A minibinder against a chalcone-flavonone isomerase family protein

The starting design is a 63-residue, three-helix minibinder that lies across the strands and neighbouring loops of a chalcone-flavonone isomerase family protein from flowering plants (Mesangiospermae). All structures and outcomes here come from a prediction model, and real binding may differ.

Target sequence: MSLSLPGCLGSLSLLGAGYREKVFAIIGVKVYAVGFYVNPSVLSTLNSWKGKSVAEIQEGLSLFNSIFQSPLEKSLQIVLVRDVDGKTFWDALDDAISPRIKVPTSIDESALSTFRTVFQGRPLNKGTFIFLTWVDPSKMLVCVSSDGIPSGVDAEIVSENVNLALFDVFFGNAPVSPSLKDSVAKGLATILK

Starting design: MSLSREEAERIIEEDAAEFKRLARDPEKAERFLRALADHRARYGERADGIVRSILDEFREARQ

Folding the sequences together gives this model.
Amino acid sequence: MSLSLPGCLGSLSLLGAGYREKVFAIIGVKVYAVGFYVNPSVLSTLNSWKGKSVAEIQEGLSLFNSIFQSPLEKSLQIVLVRDVDGKTFWDALDDAISPRIKVPTSIDESALSTFRTVFQGRPLNKGTFIFLTWVDPSKMLVCVSSDGIPSGVDAEIVSENVNLALFDVFFGNAPVSPSLKDSVAKGLATILK
Amino acid sequence: MSLSREEAERIIEEDAAEFKRLARDPEKAERFLRALADHRARYGERADGIVRSILDEFREARQ
Repeated sequence: MSLSLPGCLGSLSLLGAGYREKVFAIIGVKVYAVGFYVNPSVLSTLNSWKGKSVAEIQEGLSLFNSIFQSPLEKSLQIVLVRDVDGKTFWDALDDAISPRIKVPTSIDESALSTFRTVFQGRPLNKGTFIFLTWVDPSKMLVCVSSDGIPSGVDAEIVSENVNLALFDVFFGNAPVSPSLKDSVAKGLATILK
Repeated sequence: MSLSREEAERIIEEDAAEFKRLARDPEKAERFLRALADHRARYGERADGIVRSILDEFREARQ
């Protein structure tokens, strides 16, 4: 599976896919599907992880940090499976990001404000794509599209703290989508065999 | 087609089926609705959007 996005020099390859859900009285309510894509050149920087088990990769925070720190593109493609308003989507992101930034700087606050304005004031209907693309640790691109692969970038998020925090939301110790992290770990174990 | 879009379409179909099953089980439906109400009470306005979205789908499944 390959993906061509605005702001990326080359096509990105799929490593894994999952979903995000919230549980209410044992009923799992899905909110979105999500895929993780990388510039394939990232994989050549991970040779020290060749032969590691899925479990070792899942526990390997230094592996995921190496992916984040790479100046090569990696992207989350989020596909909404229910209608939410943009405020609701932003509030969920903010609730996940904010505890991960202990003392935000003015740069972090400006980046969060820019990120928020992408979503507030717009409906995010079922089937909407949201792309979160780390081009390097200092810059993440945000694209929102109601009808497929985007042709342009809606915002640039310029803060390593915010960008790392969001990466940690998905690939840290307490991922919001355990199914995604598990799938990516399996994909990495296969590729790095 | 991206794998995430195919996964999303599968989830949408499964969720609709699950909500129809839930609508036919009054005891589980009551527990589900109470859990949504408790979530809204705990988190206030920050929960309003997601709770509204879920309730709308549940009401549609009951029709």

Helix 1 runs along the target's strands, from L14 and Q77 past V79 and K30 to I27. Helix 2 covers a hydrophobic patch formed by the target's F24, I27 and V29. Helix 3 makes polar contacts with the target's R82, D83, D91 and D95. Each candidate carries mutations in the binder and is compared with the baseline, the best design up to that point.

I50L leaves the binder with about the same predicted affinity. In helix 3, isoleucine only grazes the target's V31, R82, V84 and T88, while leucine rests against the target's K22. Swapping these similar side chains appears to matter little, and the baseline keeps I50.

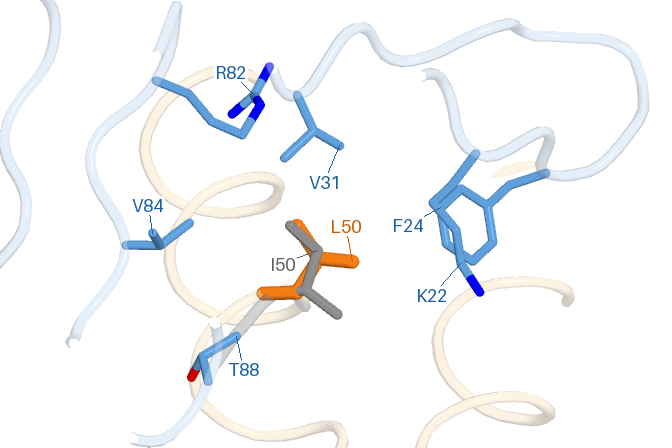
I50L near the target's K22, V31, R82, V84 and T88, with the old side chain gray, the new one orange and target residues blue. In every panel, a dashed line is a polar contact in that particular model; the text goes by what most predictions agree on, which may be fewer bonds.

The complex with the L3R variant is predicted to be much weaker than the baseline. Leucine at the start of helix 1 sits against the target's L14. The arginine variant cannot be placed reliably, so its contacts are unknown, but a charged group is plausibly a poor partner for this hydrophobic spot. L3 stays.

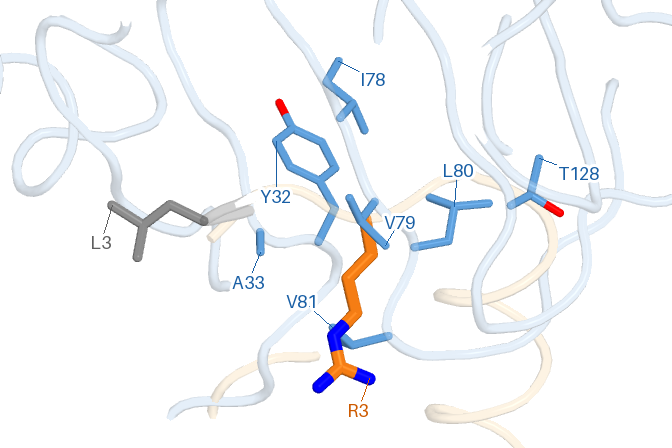
L3R laid onto the earlier design's pose, with the target's Y32, A33, V79 and V81.

For R5W+F32Y, the computed effect on binding is negative. In the baseline, R5 of helix 1 lies against the target's F129, and F32 of helix 2 covers the target's F24, I27 and V29. The variant's position on the target is uncertain. The bulky tryptophan or the tyrosine hydroxyl could be responsible, but their effects cannot be separated, and neither is kept.

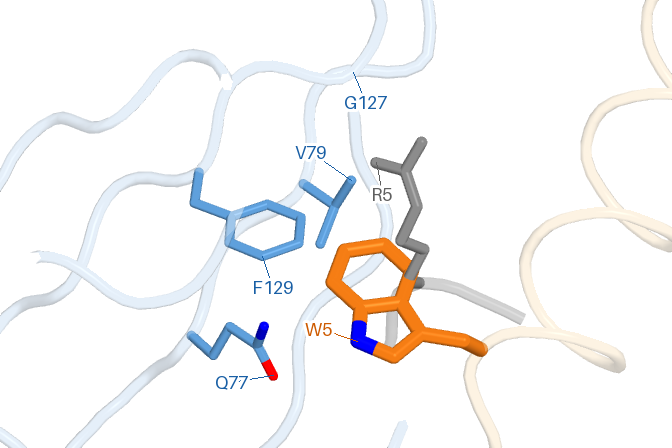
R5W laid onto the earlier design's pose, with the target's Q77, V79 and F129.

S4T makes the design a much stronger binder in the model. Serine in helix 1 touches the target's Q77 and hydrogen bonds to the backbone of G35. Threonine nestles among the target's A33, V34, G35, Q77 and V79, and its hydrogen bond goes to Y37. The added methyl group probably fills space against the strands while the hydroxyl still finds a partner. S4T enters the baseline.

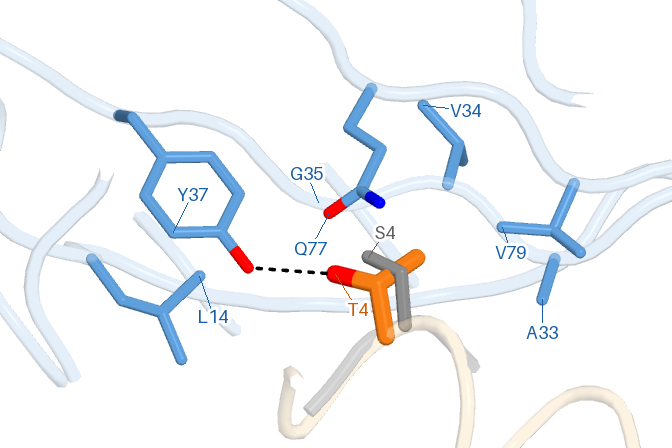
S4T with the target's A33, V34, G35, Y37, Q77 and V79.

The L3F variant is expected to form a tighter complex than the baseline. With T4 in place, leucine contacts the target's M1 and L14. Phenylalanine keeps both and also reaches A17. Together with the arginine result, this suggests a site that rewards broad nonpolar cover. L3F is carried forward alongside S4T.

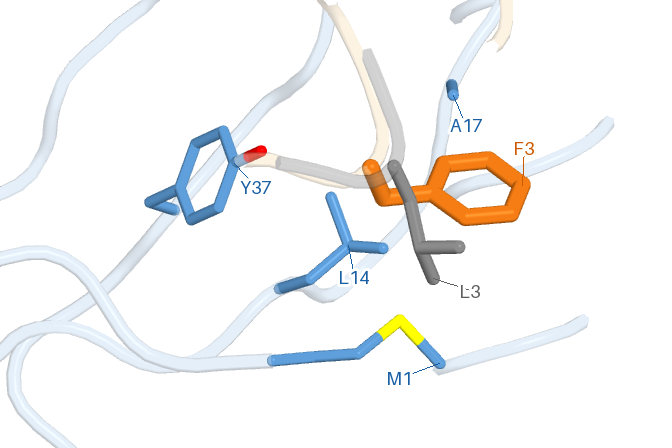
L3F with the target's M1, L14, A17 and Y37.

Against the baseline, L36F is computed to be unfavorable for binding. Either side chain touches the target's F24 from helix 2, but the surroundings shift. The binder's F32 loses the target's V29, A35 loses F24, and R46 no longer rests against D91. New contacts from the binder's F19 to the target's I27, and from I50 to K22 and V31, apparently do not compensate. The larger ring may crowd its neighbours, and L36 stays.

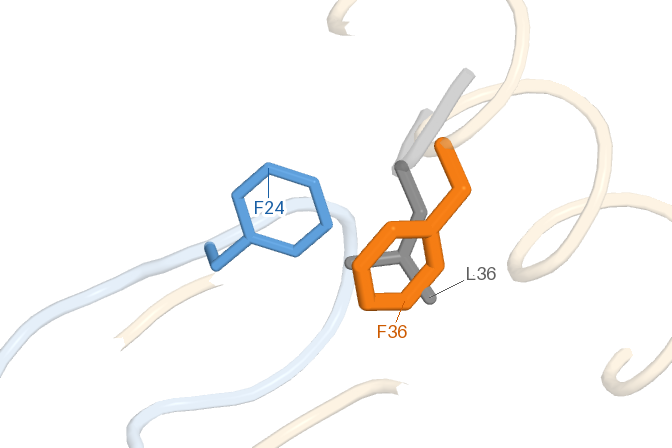
L36F beside the target's F24, with the old binder laid onto the new pose.

F32W+E57L leaves a far weaker predicted binder. Tryptophan retains the target's I27 and V29 but loses F24. Leucine in helix 3 gives up the glutamate's salt bridge to the target's R82 and finds no lasting partner. The binder's A35 also comes away from the target's F24 and A25, and R46 loses its packing against D91. This candidate alone cannot apportion the loss, and both mutations are dropped.

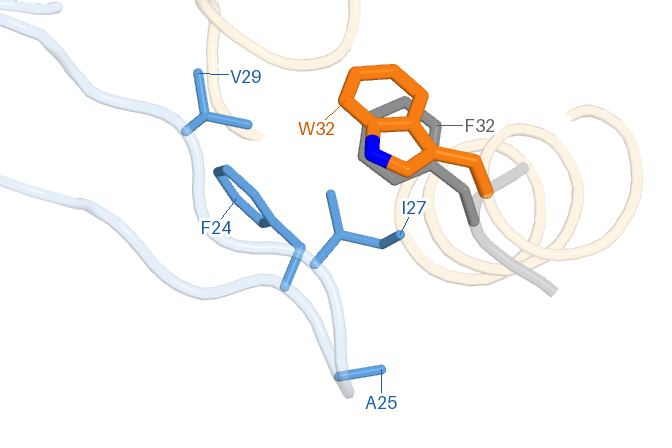
F32W with the target's F24, A25, I27 and V29.

The modelled complex with I12L is about as tight as the baseline. Both isomers reach from helix 1 to the target's loop residues V81 and K126, so the branching seems unimportant. Elsewhere there are small exchanges, including a hydrogen bond gained between the binder's T4 and the target's Q77, and one lost between the binder's S53 and the backbone of the target's D83. I12 stays.

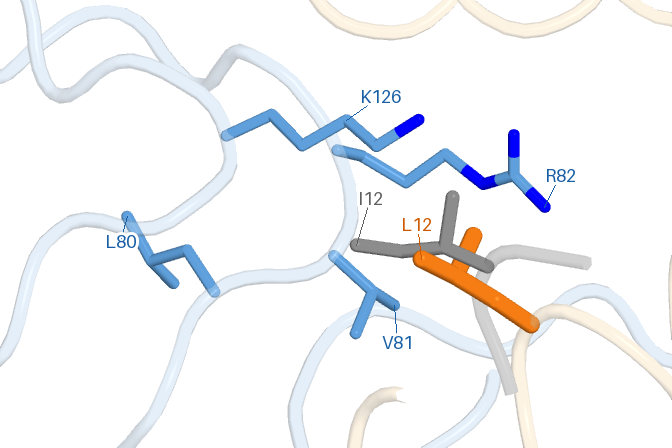
I12L with the target's L80, V81, R82 and K126.

For E57L alone, the computed effect on binding is strongly negative. Glutamate pairs with the positive charge of the target's R82, whereas leucine merely brushes that residue. The lost salt bridge is the likely cause. This mutation could account for the earlier F32W+E57L result by itself, which leaves the effect of tryptophan unresolved. E57 is retained.

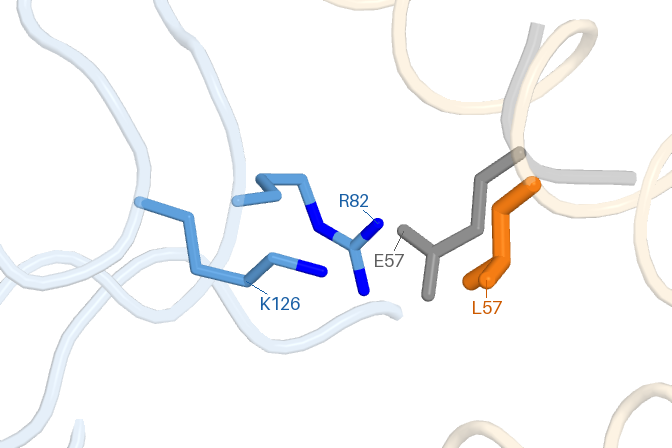
E57L with the target's R82 and K126.

E57K leaves the binder weaker by prediction. The salt bridge to the target's R82 again disappears, and lysine brings a positive charge close to the target's K126. The binder's L22 gains contact with the target's I27. Both replacements point to a need for an acidic residue here, although the contacts do not clearly explain why lysine costs less than leucine. The baseline is unchanged.

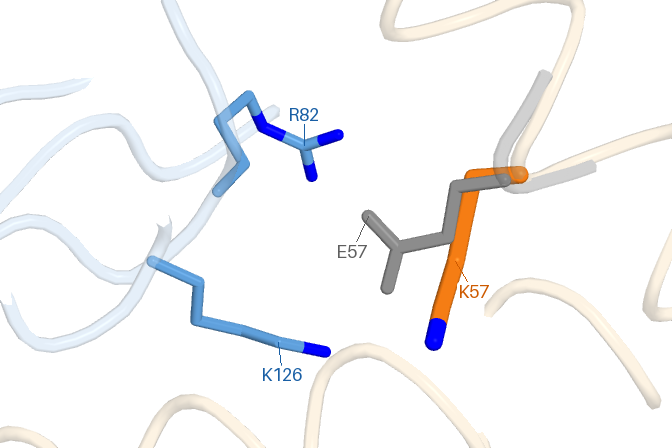
E57K with the target's R82 and K126.

The complex with I11L+D15Q is predicted to be tighter than the baseline. In the middle of helix 1, leucine keeps the isoleucine's contacts with the target's K30 and V81 and adds A33. Glutamine gives up the aspartate's salt bridge to the target's R82, instead lying against V29 and hydrogen bonding to the backbone of K30. The binder's S53 gains a hydrogen bond to R82, and L22 meets the target's I27. A closer fit along the strand may outweigh the lost charge pair, but neither mutation can be credited separately. Both join the baseline.

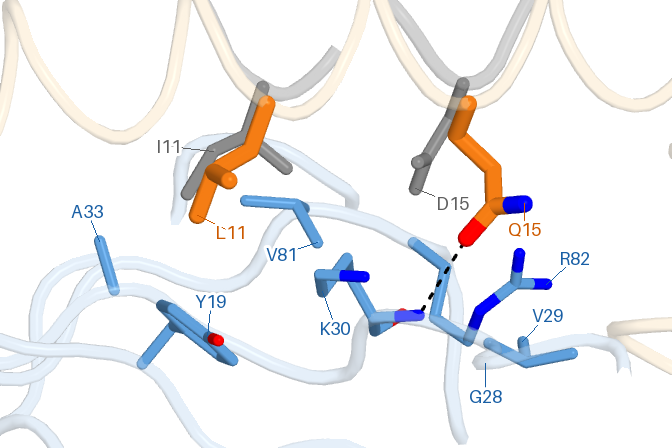
I11L+D15Q with the target's V29, K30, A33, V81 and R82.

Computed binding for I12T is essentially level with the baseline. The smaller, more polar threonine keeps the target's K126 but loses V81, and the binder's L11 loses V81 too. The contacts do not show why these losses cost so little. Position 12 seems tolerant, and isoleucine remains.

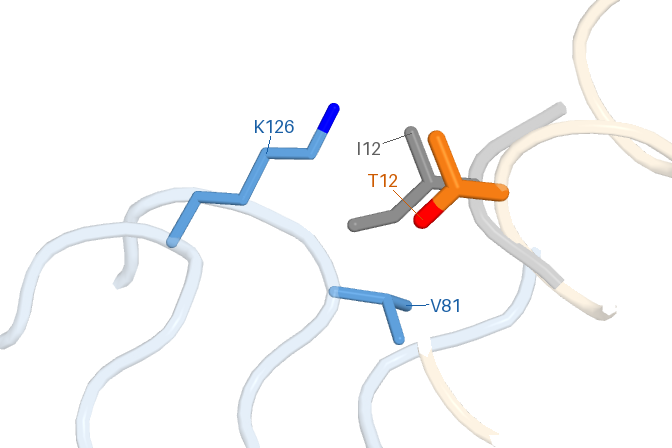
I12T with the target's V81 and K126.

F32Q yields a weaker binder in the model. Phenylalanine spans the target's F24, I27 and V29. Glutamine still touches F24 but otherwise hydrogen bonds to the backbone of F24, I26 and I27. The binder's Q15 and F19 both leave the target's V29, turning to the G28 backbone and I27 respectively, and the binder's R31 meets the target's I26. The new hydrogen bonds seem a poor exchange for covering the hydrophobic patch, and F32 stays.

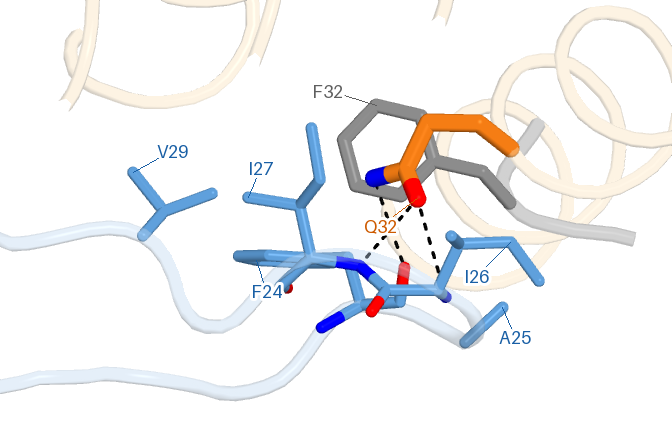
F32Q with the target's F24, A25, I26, I27 and V29.

The F19L variant is expected to hold the target about as tightly as the baseline does. Phenylalanine in helix 1 touches the target's V29, while leucine makes no consistent contact. That contact may be dispensable because the binder's Q15, F32 and I54 also surround V29. The baseline keeps F19.

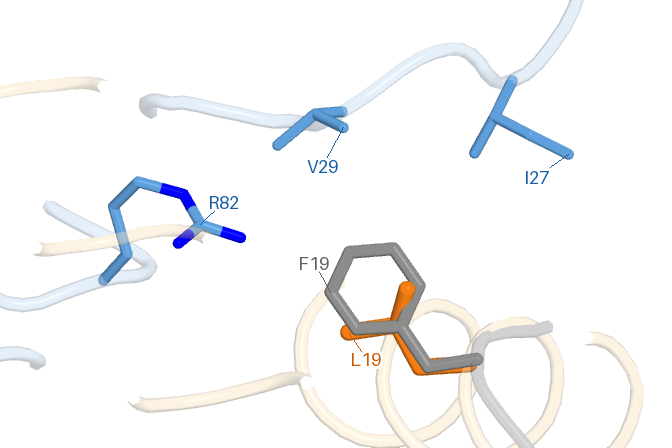
F19L with the target's I27, V29 and R82.

A8I+L36M has a negative computed effect on binding. Alanine in helix 1 faces the target's V79, and isoleucine adds A33. Methionine, like leucine, touches the target's F24. The binder's N-terminal end rearranges: F3 leaves the target's M1 and gains A33, V34 and G35, T4 loses A33, and S2 loses its hydrogen bond to Q77. Extra bulk at position 8 may displace the helix, though methionine could also contribute. Neither is kept.

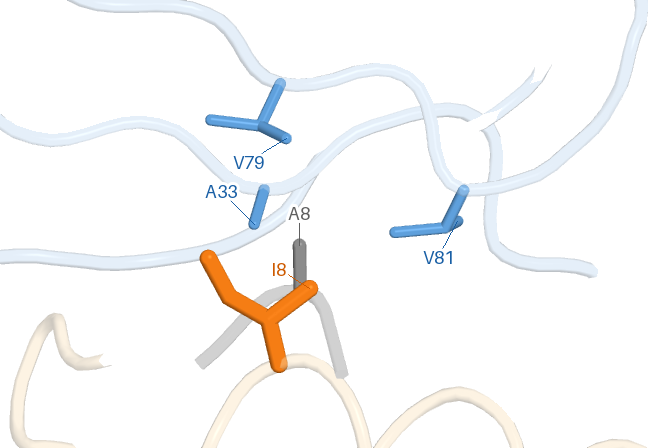
A8I with the target's A33, V79 and V81.

L36I leaves an equally good predicted binder. Isoleucine preserves the contact with the target's F24. The binder's F19 loses the target's V29, while E18, I50 and I54 pick up the target's I27, V31 and R82 respectively. An aliphatic side chain of leucine's size seems to fit here better than phenylalanine does. L36 remains.

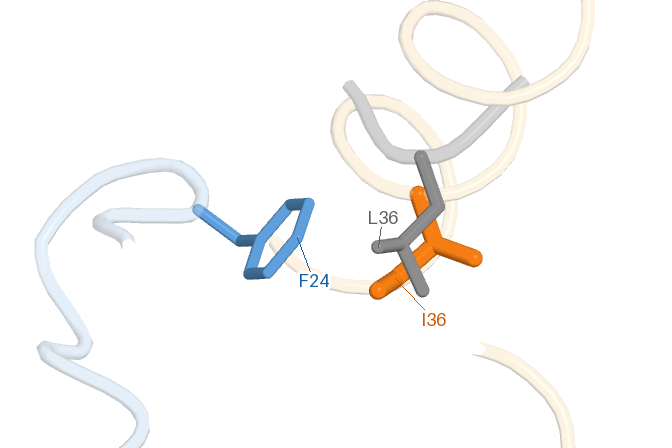
L36I with the target's F24.

The R5V+G49A complex is modelled as about as tight as the baseline. Valine touches the target's F129 as arginine does, suggesting that this contact needs no charge. In helix 3, alanine, like glycine, only skims the target's D85 and T88. The binder's Q15 gains a hydrogen bond to the backbone of the target's G28, while R46 loses packing against D91 and S53 loses its bond to the D83 backbone. The pair is not adopted.

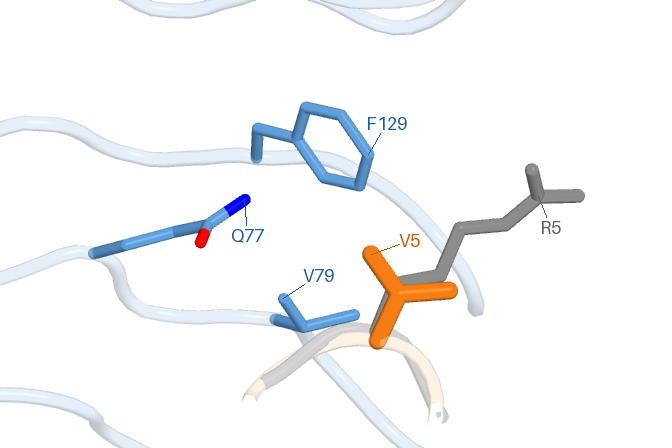
R5V with the target's Q77, V79 and F129.

For R31A, the computed effect on binding is roughly neutral. Arginine and alanine at this helix 2 position both make only glancing contact with the target's A25, so the long charged side chain probably adds little. R31 stays.

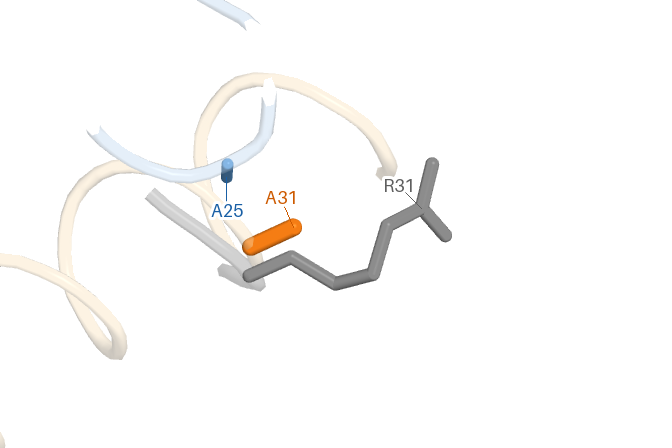
R31A with the target's A25.

The best design overall is L3F+S4T+I11L+D15Q, with all of its mutations in helix 1. It is predicted to bind much more strongly than the starting design, and its interface is modelled with confidence.

Final design: MSFTREEAERLIEEQAAEFKRLARDPEKAERFLRALADHRARYGERADGIVRSILDEFREARQ

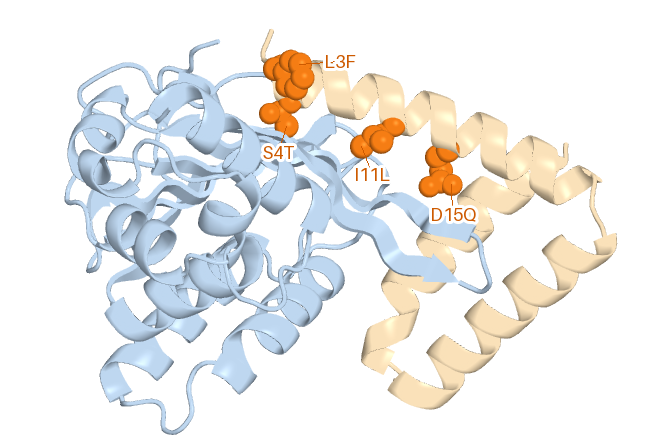
The whole final complex, with the target pale blue, the binder pale orange and side chains that differ from the start as orange spheres.

For this target, the predictions favor a close fit of helix 1 against the strands. Binder position 3 prefers a large hydrophobic side chain over the target's M1, L14 and A17, and position 4 prefers threonine, which combines snug packing with a hydrogen bond to the target's Y37. L11 and Q15 are favored as a pair along the target's V29, K30 and A33. The target's F24, I27 and V29 patch is best served, among the residues tried, by phenylalanine at binder position 32 and leucine or isoleucine at 36. Position 57 needs its glutamate opposite the target's R82. Binder positions 12, 19, 31 and 50 tolerate the substitutions tried, as do 5 and 49 when changed together to valine and alanine.

The predictions argue against arginine at binder position 3, glutamine at 32, phenylalanine at 36, and a nonpolar or positive residue at 57. Added bulk at 5 or 8, tyrosine or tryptophan at 32, and methionine at 36 call for caution, though each appears only within an unfavorable pair.